# Mutating an antibody Fv against a Fibrobacter transcriptional regulator

The target is a y4mF family transcriptional regulator from Fibrobacter.

Target sequence: MEEIGKQIAERRKKKGLSQQDLAEMSGISPRTINSVEQGKANPSINVLNKMVRPLGFVVTLSERVRHE

Starting Fv, numbered sequentially along each chain: VH: EVQLVESGGGLVKPGGSLRLSCAASGFDFSKRVMHWVRQTPEKRLEWVATINKDGSKKYFPDSVKGRFTISRDNAKNSLYLQMNSLRAEDTAVYYCARQIGTGISPFTELITVWGQGTTVTVSS VL: DIVMTQTPLSLSVTPGQPASISCKSSQRLLEIDGLINLNWYLQKPGQSPQLLIYYVSNRFSGVPDRFSGSGSGTDFTLKISRVEAEDVGVYYCMQPDGTSITFGGGTKVEIK

A model of the two together, with the target as the first chain:
């Protein structure tokens, strides 16, 4: 969650959006957005998808690789 | 509780001038890019002006460039549109509008808040 | 300027039936990070425009899921799966690419 939260915060800032802007766009509260971005929340997949769609992300599964 | 309230509309003769005001509340006005958008009697929506957060950059379509000026007073949370050399085709409802985000960039020019509008009629 | 052409100009729909509105741009809209800034607004009678769909397919907060958007390139569509009385009004597409914001000409949706 900490690495995903960093990616969300980075993309949001790159697009010139505040956490409040993302809240208005996604329907997810600013508090939840902040908690997810800081790696302190464990949101449902549905909530995470709603949060990241405005940023051009989707939540998917990746195959595990050993050298990663 | 985010609100935009326009005022200053009225009836004016061609060639005349009019100044519109927009009072903003419920958000940090000084951090926001603002727009004017008008709606003609035919119900067409037309962008009229954009101003960045400190007023240093202003944008207009060719149809009003040189006749209209946009300005803001961040201490008073107010946006203004000065309209000069008015023409019949400027007759419209004028909306004050706020975009998402804090700057003019490829994906922040999304209008999310509109005022109620103020009517400008340009007629002989 | 990018010209946005909407069809139809008006649409009369039996309650509960689907509706579809087309918006075509005069040139390909920018796609950055999988996003195209093509948006849909509804103006209900006596009200200001309100945002429905942003970035082609994202519903704005509070918008019912019977509204959906799709498209790419120059061709975009707004669909209402089951039209309700509260959906009456004028629908506009909008794009802000380049130096100008432009709107489609509008599609009036009525209940028959």

All structures here are predicted, and every outcome comes from scoring their interfaces rather than from measurement.

## Heavy S105T

Does an extra methyl group in CDR-H3 matter?

Result: Heavy S105T is predicted to be tolerated. Serine only grazes target K15, and threonine makes no steady contact, while light Y55 loses touch with target P54. The starting sequence remains the working design.

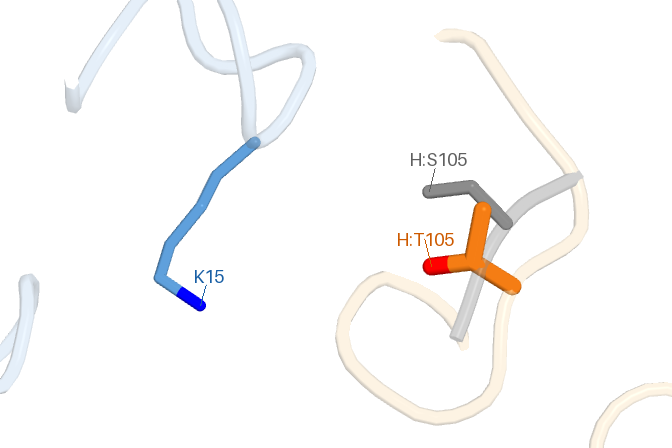
Heavy S105T near target K15, with the old side chain gray, the new one orange and the target blue. The close-ups each come from a single predicted structure, whose polar contacts are dashed; the text goes by what most predictions agree on, which may be fewer bonds.

## Light S61A

What happens without this CDR-L2 hydroxyl?

Result: Light S61A scores about the same and is not kept. Serine brushes target E24, M25 and G27, and alanine still brushes E24 and G27, so the hydroxyl seems to contribute little.

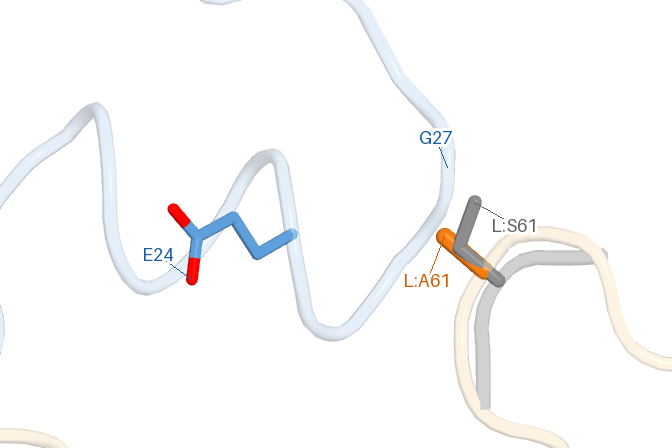
Light S61A beside target E24 and G27.

## Heavy R32K/T108N, light D33E

How do three charge-preserving mutations fare?

Result: The trio is predicted to be tolerated, leaving the working design unchanged. Heavy K32 retains the salt bridge to target D21, and light E33 bridges to target K14 as well as K15. Heavy N108 trades contact with target G16 for a hydrogen bond to the K15 backbone. The added polar contacts bring no clear gain.

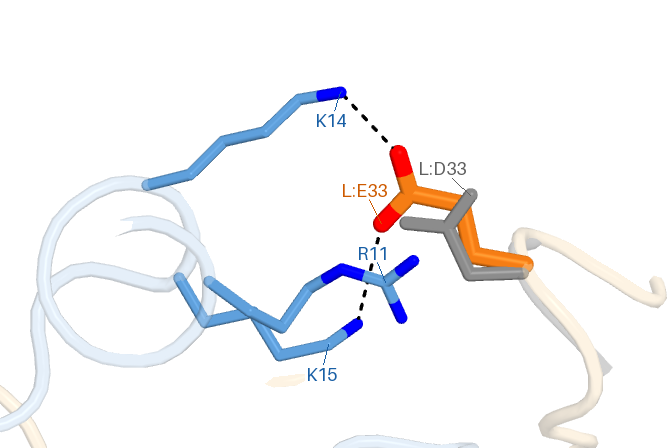
Light D33E with target R11, K14 and K15.

## Heavy R32H/K53V, light I32Y/D33E

What if light D33E has different companions?

Result: This mutant is inferior by the score and is dropped. It cannot be placed reliably on the target. Mostly neutral histidine may forfeit heavy R32's salt bridge to target D21, but no mutation is isolated as the cause.

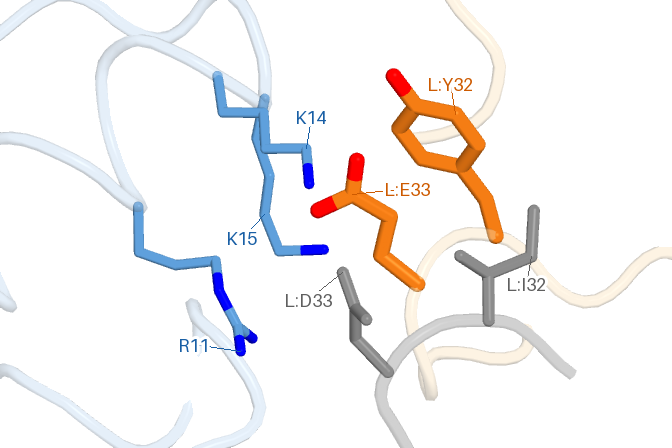
Light I32Y/D33E with target R11, K14 and K15.

## Light S61Y

Is there room for a ring at light 61?

Result: Light S61Y is predicted to be tolerated. Tyrosine rests against target G27, which serine only skims, but the fuller contact earns no advantage and serine stays.

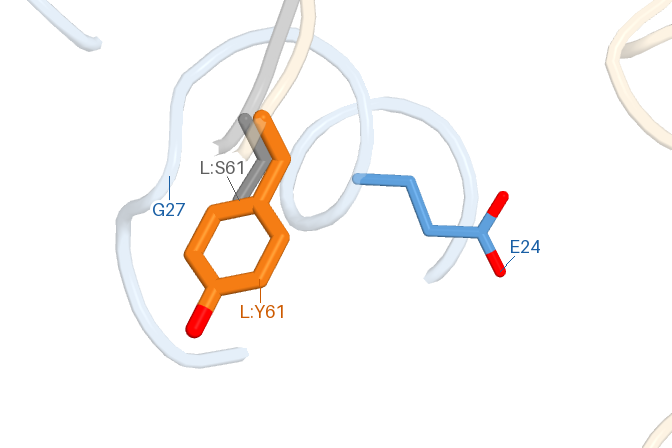
Light S61Y beside target E24 and G27.

## Light S57D

What does a negative charge do in CDR-L2?

Result: Light S57D is predicted to be advantageous and enters the working design. Serine hydrogen-bonds to R53 on a target helix, whereas aspartate makes both a salt bridge and a backbone hydrogen bond with it. Pairing a carboxylate with the positive arginine probably explains the gain.

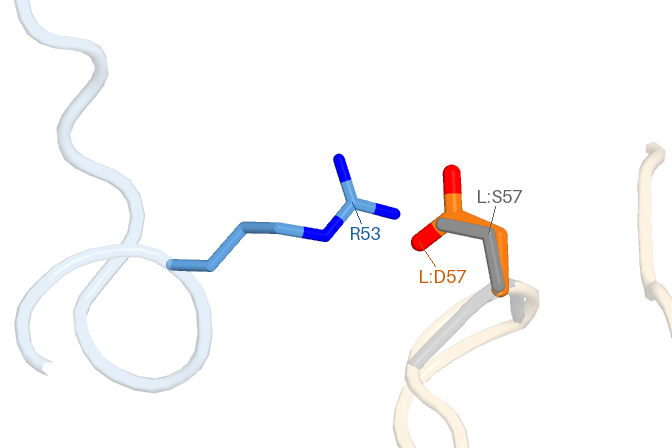
Light S57D with target R53.

## Heavy D28T/G103L, light N58L

How do two leucines and a threonine compare?

Result: The mutant is superior by the score, and all three mutations carry forward. Light L58 exchanges asparagine's hydrogen bond to target R53 for packing against R53 and P54. Heavy L103 reaches target G16, where glycine had no steady contact, while heavy 28 stays off the interface. Elsewhere, heavy T102 adds a hydrogen bond to target G16, and light D33 a salt bridge to target R11. Burying nonpolar surface may help, though neither leucine is tested alone.

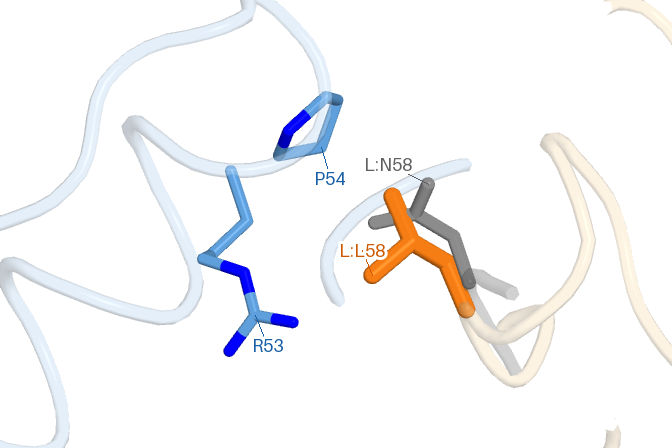
Light N58L with target R53 and P54.

## Heavy I100P/E109I, light D33E

What follows when CDR-H3 gains a proline and loses a charge, alongside a longer CDR-L1 acid?

Result: The score is essentially unchanged, and the working design stands. Heavy P100 keeps isoleucine's contacts with target D21 and M25 but loses L17. Heavy 109 has no steady contact either way. Light E33 bridges to target R11 and K14 instead of R11 and K15.

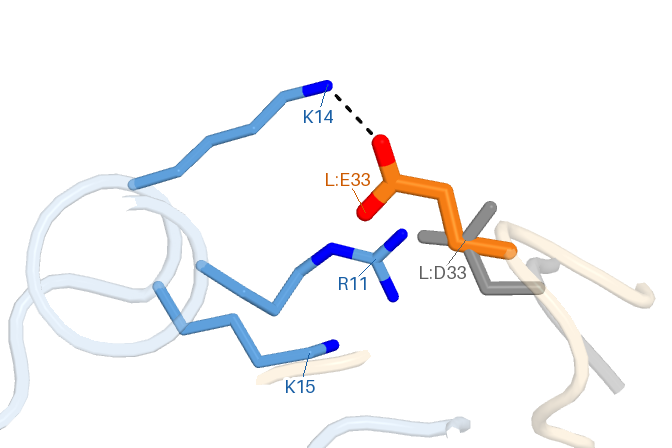
Light D33E among target R11, K14 and K15.

## Heavy G101Y, light Y54K/D57N/L58G

Can CDR-H3 and the CDR-L2 region change together?

Result: This combination is predicted to be severely damaging and is discarded. With no dependable pose, the reasons are inferred. Tyrosine may crowd the spot where heavy G101's backbone bonds to target D21. The light mutations remove the framework ring lying against target M25 and P54, along with the leucine and acid near R53.

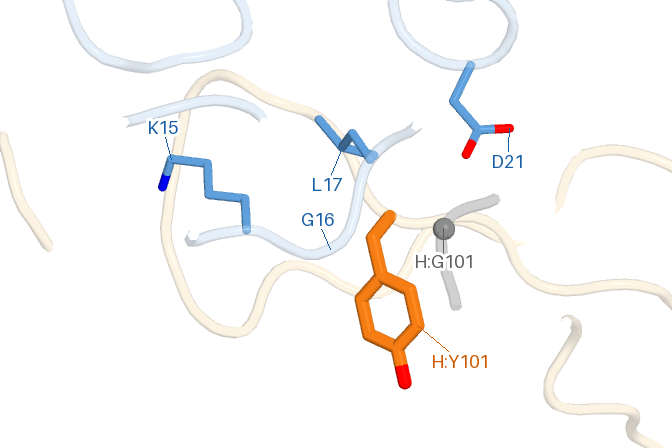
Heavy G101Y laid onto the earlier pose, with target K15, G16, L17 and D21.

## Heavy R98Q/F107Y, light D33I/Y54F

What comes of removing two charges and exchanging two aromatics?

Result: The mutant is far inferior by the score and is set aside. Its placement is uncertain. It gives up the groups behind heavy R98's salt bridge to target E24, light D33's bridges to target R11 and K15, and light Y54's hydrogen bond to the target M25 backbone. Any of these losses could matter.

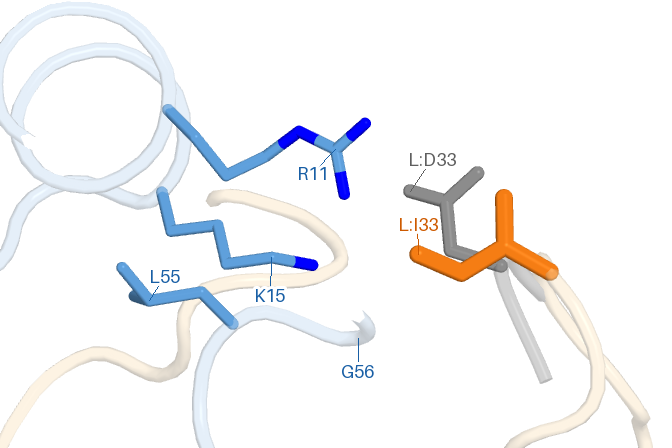
Light D33I laid onto the earlier pose, with target R11, K15, L55 and G56.

## Heavy R98Y/G101M/L103F, light S61T

How does a more hydrophobic CDR-H3 fare alongside a light-chain threonine?

Result: These mutations are predicted to be highly damaging and are not kept. No trustworthy complex emerges. Heavy Y98 cannot form arginine's salt bridge to target E24, and methionine at heavy 101 may obstruct the backbone's approach to target D21.

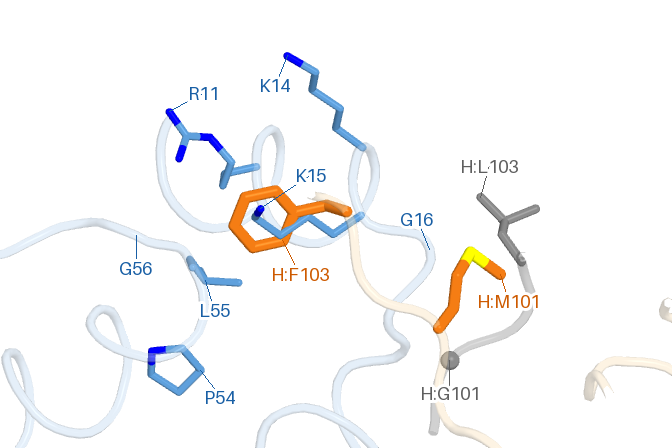
Heavy G101M/L103F laid onto the earlier pose, with target R11, K14, K15, G16, P54, L55 and G56.

## Heavy K57E/T102S, light L30P/P96G

Do mutations mostly outside the interface register?

Result: Together they are predicted to be advantageous, and all four join the working design. Heavy S102 keeps threonine's hydrogen bonds to the target G16 backbone, and the other three positions have no steady contact before or after. Light D33 even loses its bridge to target K15. The contacts do not explain this gain.

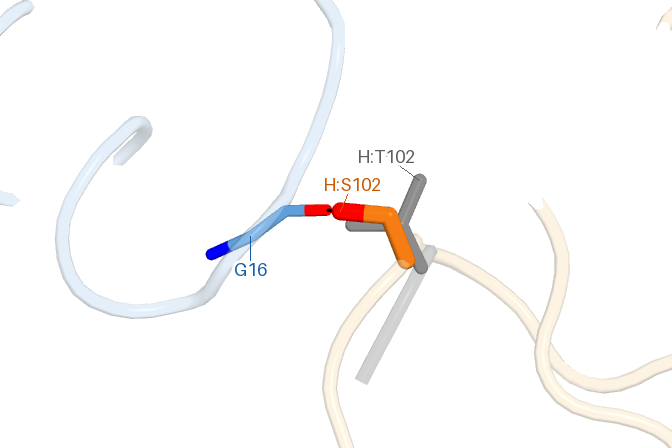
Heavy T102S with target G16.

## Light Y54W/R59I/S61Y

What do larger aromatics and an isoleucine do around CDR-L2?

Result: By the score, this mutant is far inferior, so it is dropped. Light W54 still meets target M25 but loses tyrosine's hydrogen bond to that backbone and its contact with P54. Light I59 loses a marginal contact, light Y61 shifts from target E24 to G27, and heavy G101 loses its bond to target D21. Since light S61Y alone is tolerated in an earlier background, Y54W is the likeliest cause, though unproven.

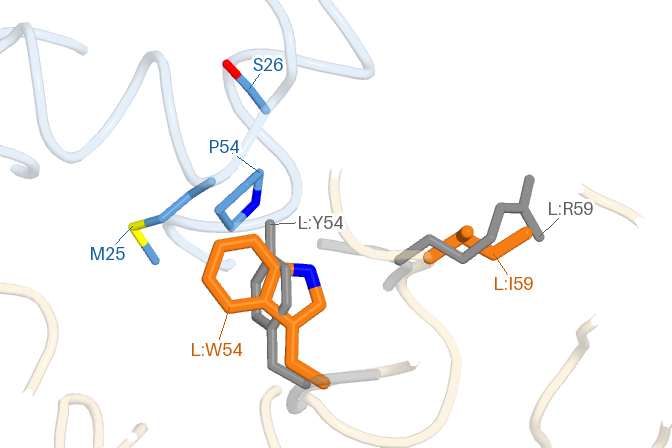
Light Y54W/R59I with target M25, S26 and P54.

## Light G34N

Does this CDR-L1 position need glycine?

Result: Light G34N is predicted to be tolerated but is not adopted. Both residues merely skim target G56, and light D33 regains its bridge to target K15 without evident benefit.

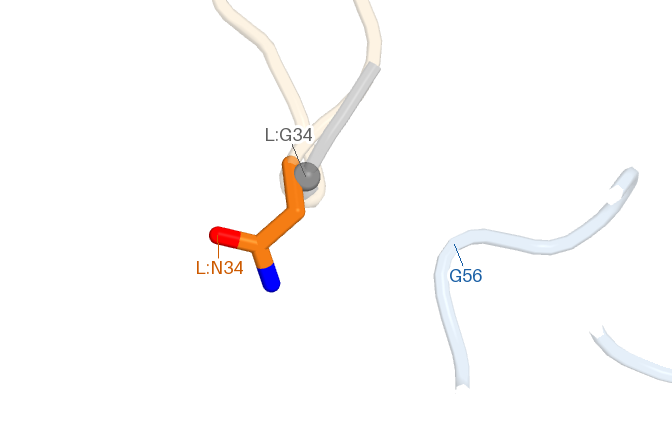
Light G34N near target G56.

## Light F60Y

What does a hydroxyl on this CDR-L2 ring change?

Result: Light F60Y scores about level with the working design, which stays. Tyrosine preserves the packing against target E24 and M25 and adds a hydrogen bond to E24, perhaps only repaying the cost of displacing water.

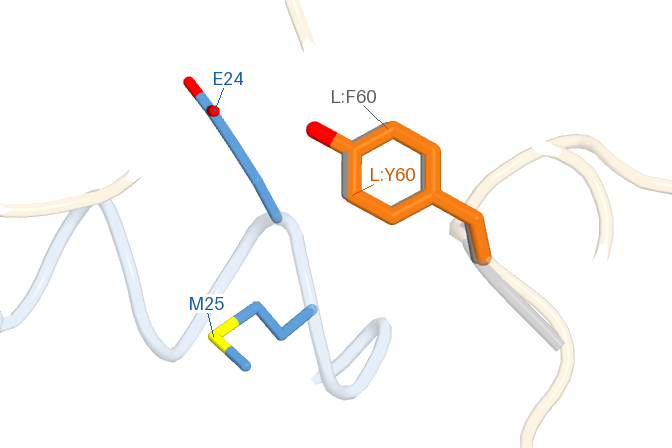
Light F60Y with target E24 and M25.

## Heavy R32H/T108N, light I32V/F60Y

How do three familiar mutations combine with a CDR-L1 valine?

Result: The set is predicted to be tolerated and is not carried forward. Heavy H32 loses the salt bridge to target D21, and heavy G101 its hydrogen bond there. New bonds may compensate, including heavy N108 to the target K15 backbone and light Y60 to target E24. Light 32 remains out of contact.

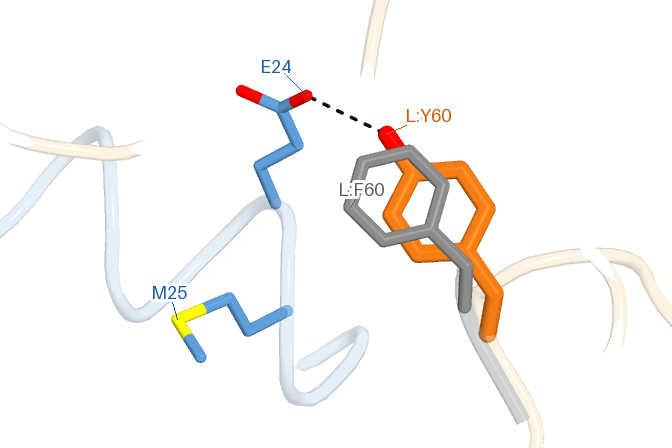
Light F60Y beside target E24 and M25.

## Heavy G101Y/L110V, light Y55K/S61R

What happens with a reshaped CDR-H3 and a more positive CDR-L2?

Result: The mutant is predicted to be strongly damaging and is rejected. Heavy Y101 lies against target G16 instead of bonding to D21, and heavy V110 loses a faint contact with target M25. Light K55 abandons tyrosine's packing against target M25 and P54. New salt bridges, including light R61 to target E24, apparently cannot offset these losses.

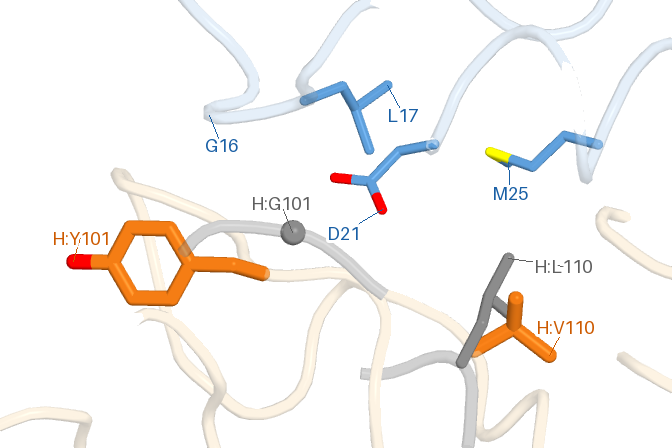
Heavy G101Y/L110V with target G16, L17, D21 and M25.

## The final design and what the target wants

The best design carries heavy D28T/K57E/T102S/G103L and light L30P/S57D/N58L/P96G. It is far superior to the start by the score, with a confidently predicted interface.

Final sequence: VH: EVQLVESGGGLVKPGGSLRLSCAASGFTFSKRVMHWVRQTPEKRLEWVATINKDGSEKYFPDSVKGRFTISRDNAKNSLYLQMNSLRAEDTAVYYCARQIGSLISPFTELITVWGQGTTVTVSS VL: DIVMTQTPLSLSVTPGQPASISCKSSQRLPEIDGLINLNWYLQKPGQSPQLLIYYVDLRFSGVPDRFSGSGSGTDFTLKISRVEAEDVGVYYCMQGDGTSITFGGGTKVEIK

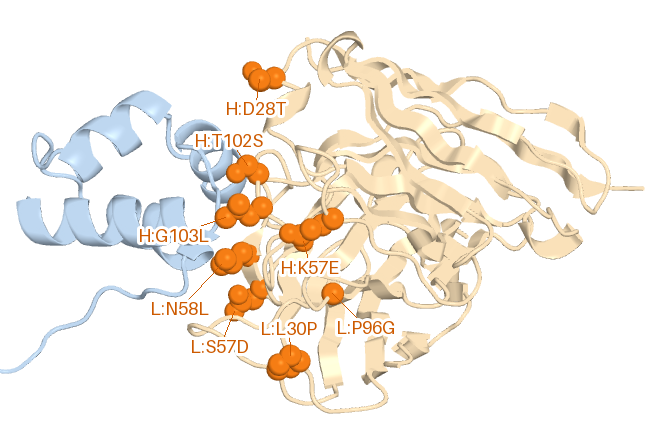
The final complex, with the target pale blue, the binder pale orange and the mutated side chains as orange spheres.

The predictions favor aromatic cover of target M25 and P54 by light Y54 and Y55, with phenylalanine or tyrosine at light 60 against target E24 and M25. At target R53 they favor aspartate at light 57, the only gain traced to a single mutation. Leucines at light 58 and heavy 103 belong to an advantageous group.

In CDR-H3, they favor backbone hydrogen bonds to target D21 and G16, from glycine at heavy 101 and serine or threonine at heavy 102, beside a nonpolar heavy 100. Either acid suits light 33 near target R11, while extra polar contacts elsewhere often bring no predicted gain.

The predictions argue against enlarging heavy G101 or replacing light Y54, light Y55 or heavy R98. Every mutant that does so scores far lower, although each also carries other mutations.